# Mutational analysis of a nanobody designed against eIF1

Target, eukaryotic translation initiation factor eIF1 from Endopterygota: MSIQNLNTFDPFADAIKGADDDVQDGLVHIRIQQRNGRKTLTTVQGLSAEYDLKKIVRACKKEFACNGTVIEHPEYGEVLQLQGDQRENICQWLTKSGLAKPDQLKVHGF

Starting nanobody (VHH): QVQLQESGGGLVQAGGSLRLSCAVSGSIFYINSTDWYRQAPGKQRELVASLITGGSGRYADSVKGRFTITRDNAKNTVYLQMNSLKPEDTAVYYCHAWIELSEDSPIPVDYWGQGTQVTVSS

The site lay mainly on the target's strands, around R31 to R35, T43, I71 and V79, and extended to the loop bearing H73 and Y76 and the C-terminal G109 and F110. The binder's CDR1 met target Q33 to R35, its CDR2 reached the C-terminus, and its CDR3 spanned the strands and the H73 loop. Both chains are numbered sequentially, without an antibody numbering scheme.

All structures and binding effects described here were computed, not measured. Each trial was compared with the parent sequence, meaning the best design up to that point.

## Trial 1: Y30F/T53L/E100G

Given Y30F/T53L/E100G, predicted binding dropped sharply, and the variant was discarded. In the parent, binder Y30 had hydrogen-bonded to the backbone of target Q34 and rested against target R35, which formed a salt bridge with binder E100. Binder T53 only grazed target Q34. The mutations removed the tyrosine hydroxyl and the carboxylate together, but no reliable pose emerged to show which change mattered.

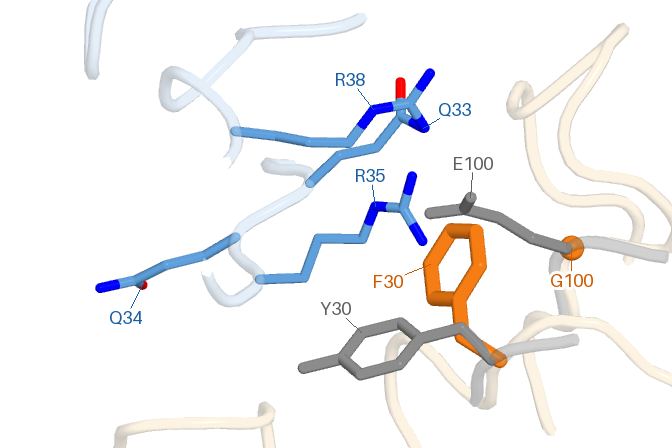
Y30F and E100G, overlaid on the parent pose, near target Q33, Q34, R35 and R38, with old side chains gray, new ones orange and target residues blue. Dashes in these pictures mark polar contacts in a single prediction; only those that persist from model to model count as bonds in the text.

## Trial 2: W98M/P108G/V109P

Introducing W98M/P108G/V109P gave looser predicted binding, with no dependable pose, so the parent was kept. Binder W98 had covered target R31, Q33 and T43, binder P108 had lain against target Q33, and binder V109 had brushed the H73 loop. Losing a broad aromatic ring or moving the proline along CDR3 could each have disturbed this fit.

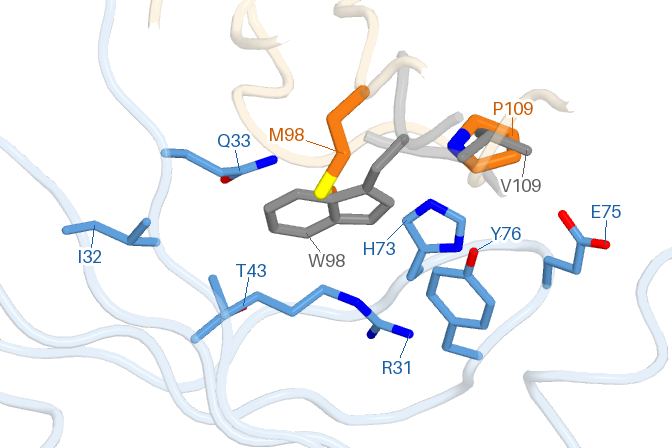
W98M and V109P beside target R31, Q33, T43, H73 and Y76.

## Trial 3: I107V/V109S

After I107V/V109S, predicted binding improved, and this variant became the parent. The shorter binder V107 still packed against target I71, H73 and V79, although it gave up the contact with target Y76 and a backbone hydrogen bond to H73. Binder S109 hydrogen-bonded to target H73, which valine had only skimmed, and in the shifted pose so did the backbone of binder P108. A small hydroxyl side chain plausibly suited this polar loop, though neither mutation was tested alone.

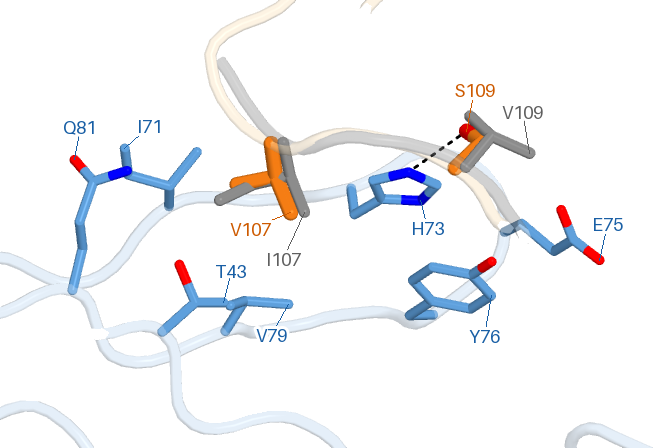
I107V and V109S among target I71, H73, E75, Y76 and V79.

## Trial 4: E100Q

Engineered into the parent sequence, E100Q tightened predicted binding and was carried forward. Binder E100 had hydrogen-bonded to target Q33 and made packing contacts and a salt bridge with target R35, whereas the neutral glutamine scarcely reached either. The pose shifted, however, so that binder W98 hydrogen-bonded to target Y76 and binder V107 packed against it. Releasing the salt bridge may have let CDR3 settle more favorably against the target loop.

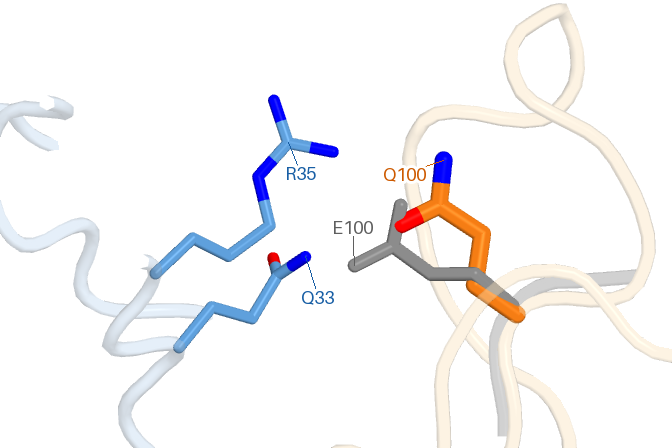
E100Q next to target Q33 and R35.

## Trial 5: N32R/P108N/S109G

The combination N32R/P108N/S109G greatly worsened predicted binding and was dropped. Binder N32 had hydrogen-bonded to the backbone of target I32 and, like binder P108, packed against target Q33. The P108 backbone had bonded to target H73 and Y76, and binder S109 to H73. No credible pose was found. Crowding by arginine, a more flexible CDR3 and loss of the serine hydroxyl were all possible causes.

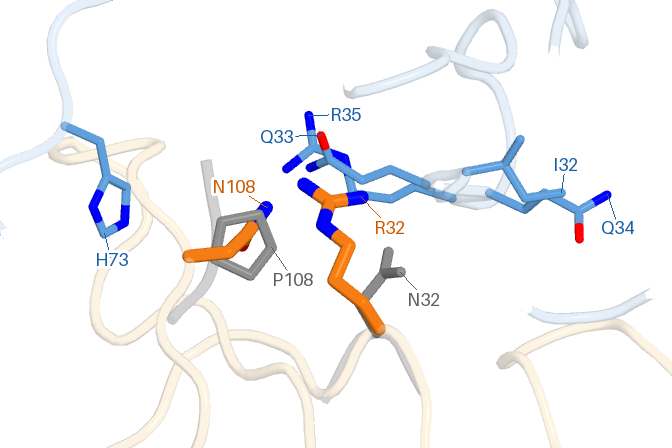
P108N and N32R, overlaid on the parent pose, near target I32, Q33, Q34 and H73.

## Trial 6: N32T/D110L

The N32T/D110L variant likely bound far more loosely than the parent, which was retained. Binder D110 had formed a salt bridge with target R31 and hydrogen-bonded to target Y76 through both side chain and backbone. Leucine could supply neither the charge nor a polar side chain, and threonine may not have reproduced the bond from binder N32 to target I32. The complex could not be modelled reliably.

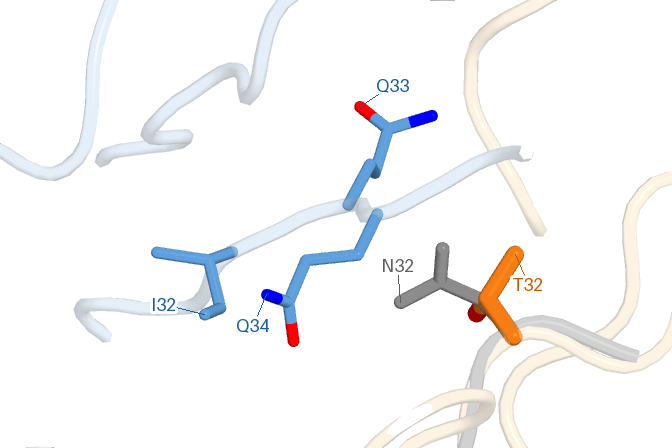
N32T, overlaid on the parent pose, beside target I32, Q33 and Q34.

## Trial 7: Y30G/D110S

With Y30G/D110S, computed binding fell steeply, and the variant was set aside without a reliable pose. Glycine removed the binder ring that had rested on target R35, along with the hydroxyl that had reached target Q34. Serine kept binder position 110 polar but offered no charge to target R31. Either loss might have been enough.

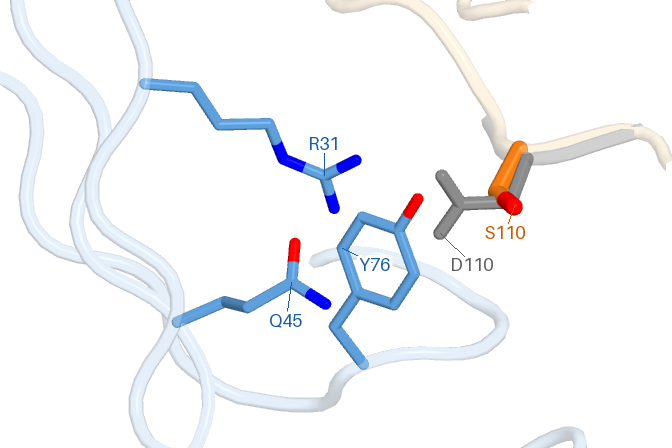
D110S, overlaid on the parent pose, near target R31, Q45 and Y76.

## Trial 8: Y30Q

Introducing Y30Q alone led to much looser predicted binding and an uncertain pose, so the parent stood. Glutamine can donate hydrogen bonds, but it lacks the reach and flat aromatic face that binder Y30 had presented to target Q34 and R35. This single mutation suggested that polarity by itself could not replace the tyrosine.

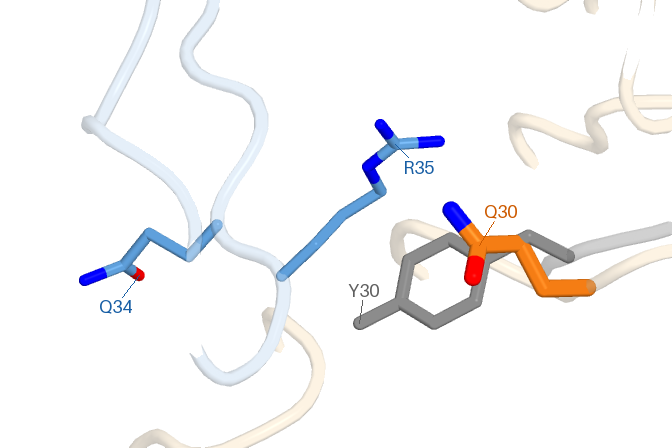
Y30Q, overlaid on the parent pose, beside target Q34 and R35.

## Trial 9: P106G/S109R

Following P106G/S109R, predicted binding was greatly reduced, and neither mutation was kept. Binder P106 had packed against target I71 and made a backbone hydrogen bond to target Q33, while glycine retained only a marginal contact with Q33. Binder R109 skimmed target H73 to Y76 without replacing the serine's hydrogen bond or pairing with target E75.

As the pose moved, binder V107 reached target T43, but the hydrogen bonds from binder W98 to target Y76 and from binder P108 to target H73 were lost. The pair thus appeared to unseat CDR3 from the target loop.

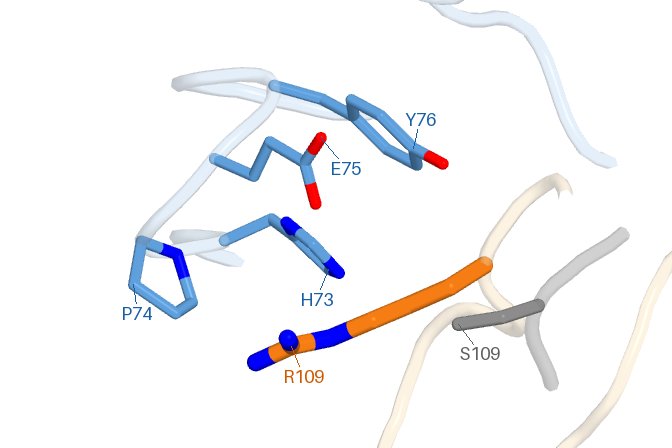
S109R alongside target H73, P74, E75 and Y76.

## Trial 10: N32T/S50T/P108A

Built into the parent, N32T/S50T/P108A markedly loosened predicted binding and was rejected. Binder S50 had made only slight contact with target G109, whereas binder N32 and P108 had both packed against target Q33. Alanine may have relaxed the backbone that P108 presented to target H73 and Y76. With no trustworthy pose, this could not be separated from the effects of the threonines.

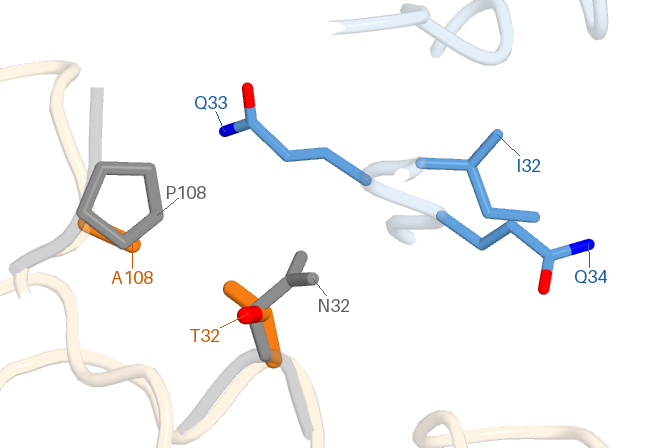
P108A and N32T, overlaid on the parent pose, near target I32, Q33 and Q34.

## Trial 11: D110Y

The single mutation D110Y severely worsened predicted binding and was not adopted. A bulky, neutral ring replaced the binder carboxylate that had engaged target R31 and Y76, and no convincing pose remained. Position 110 therefore mattered on its own, probably through its charge, although crowding by tyrosine may have contributed.

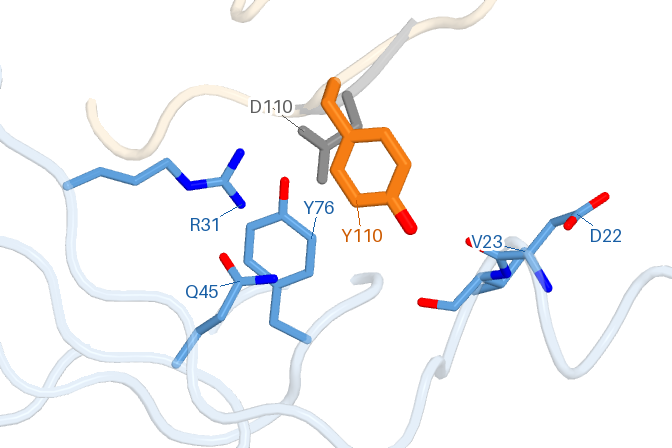
D110Y, overlaid on the parent pose, among target D22, V23, R31, Q45 and Y76.

## Trial 12: W98Q/D110I

The W98Q/D110I variant was expected to bind far more loosely than the parent and was discarded. Binder W98 and D110 had each engaged target R31 and Y76, and the tryptophan had also covered target Q33 and T43. No pose could be assigned with confidence, consistent with the loss of both the aromatic surface and the acidic partner for target R31.

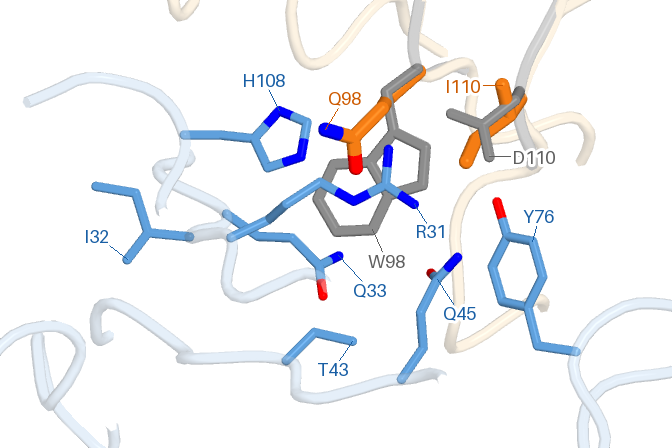
W98Q and D110I, overlaid on the parent pose, near target R31, Q33, T43 and Y76.

## Trial 13: R58V/V107L/S109Y

Given R58V/V107L/S109Y, predicted binding stayed about level, and the parent was retained. Binder V58 packed against target F110, as arginine had. Binder L107 kept its packing on target I71, H73 and V79 but lost the Y76 contact and the backbone bond to H73. Binder Y109 traded the serine's hydrogen bond for packing against target H73 and E75.

Elsewhere, binder R45 formed a salt bridge with target D10 and binder W112 met target F12, while binder W98 lost its bond to target Y76. These gains and losses may have cancelled out.

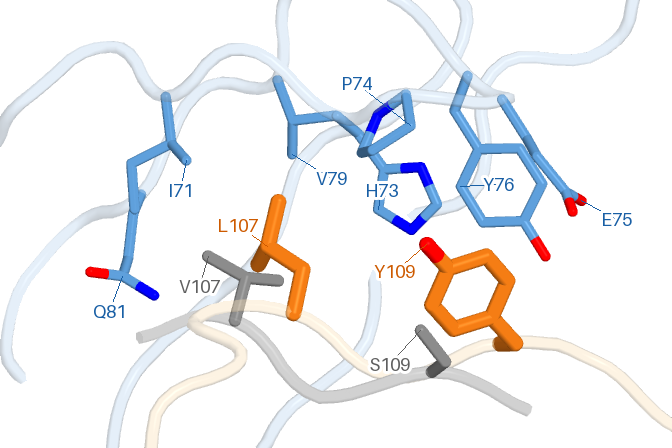
V107L and S109Y among target I71, H73, E75, Y76 and V79.

## Trial 14: G55N/G57P/R58V

Introducing G55N/G57P/R58V gave much tighter predicted binding, and the variant became the parent. Neither binder glycine had contacted the target consistently. In the shifted pose, binder N55 hydrogen-bonded to target Q34, and binder V58 packed against target G109 as well as F110. Binder P57 made no persistent contact but may have stiffened CDR2. R58V had also been present in the level result of trial 13, and no variant isolated any of these mutations, so the gain belonged to the set.

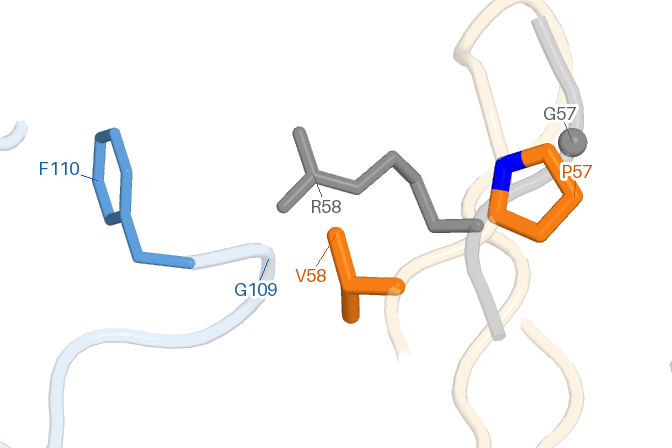
R58V and G57P near target G109 and F110.

## Trial 15: I52M/V107T/D110I

After I52M/V107T/D110I, predicted binding was sharply reduced, leaving the parent unchanged. Binder I52 had packed against target I32 and G109, where methionine would be longer and more flexible. Threonine at binder position 107 would bring a hydroxyl toward the nonpolar target I71 and V79, and D110I again removed the partner of target R31. Without a reliable pose, their contributions remained unresolved.

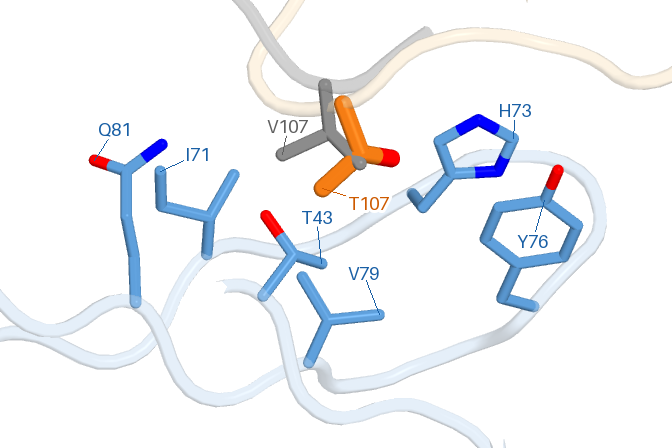
V107T, overlaid on the parent pose, among target I71, H73, Y76 and V79.

## Trial 16: N32G/P108G

Engineered into the parent, N32G/P108G greatly loosened predicted binding and was not kept. Both binder side chains had packed against target Q33, and the P108 backbone had bonded to target H73 and Y76. The glycines removed that packing surface and probably made both binder loops more mobile. No well-defined pose was obtained.

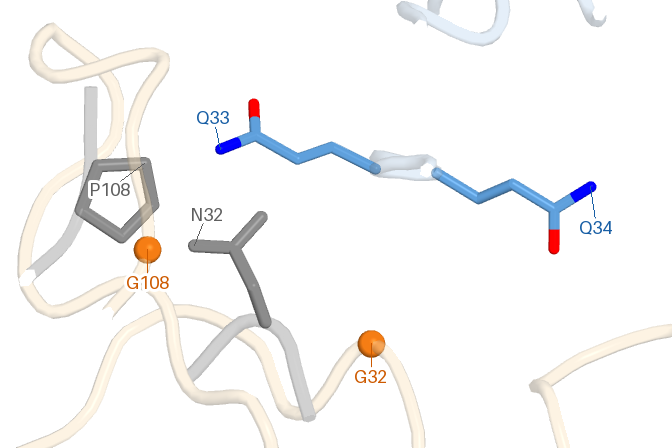
P108G and N32G beside target Q33 and Q34.

## Final design

The best design overall came from trial 14 and carried G55N/G57P/R58V/E100Q/I107V/V109S. It had a confidently modelled interface and was predicted to bind far better than the starting nanobody.

Final sequence: QVQLQESGGGLVQAGGSLRLSCAVSGSIFYINSTDWYRQAPGKQRELVASLITGNSPVYADSVKGRFTITRDNAKNTVYLQMNSLKPEDTAVYYCHAWIQLSEDSPVPSDYWGQGTQVTVSS

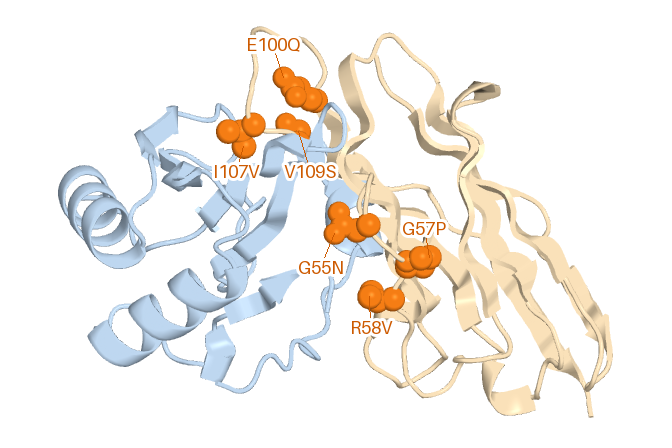
The whole final complex, with the target pale blue, the binder pale orange and side chains that differ from the start shown as orange spheres.

## What the predictions favor against eIF1

The predictions favored an aspartate at binder position 110, facing target R31 and Y76, and a tyrosine at binder position 30, facing target Q34 and R35. Every variant that replaced either fared far worse, including a single mutation at each. By contrast, the salt bridge to target R35 was dispensable, and neutral glutamine was preferred to glutamate at binder position 100.

Evidence elsewhere came from combined mutations. In CDR3, it favored the broad ring of W98 over target R31, Q33 and T43, and prolines at 106 and 108 flanking an aliphatic residue against target I71 and V79. Serine at binder position 109 supplied a hydrogen bond to target H73, although tyrosine was tolerated in one combination. In CDR1, it favored keeping N32 against target Q33. In CDR2, the preferred set was N55 bonding to target Q34, a proline at 57, and nonpolar I52 and V58 against target I32, G109 and F110.

The changes to avoid, by these predictions, were removing the charge at binder position 110, replacing Y30 or W98, and putting glycine in place of N32 or the CDR3 prolines.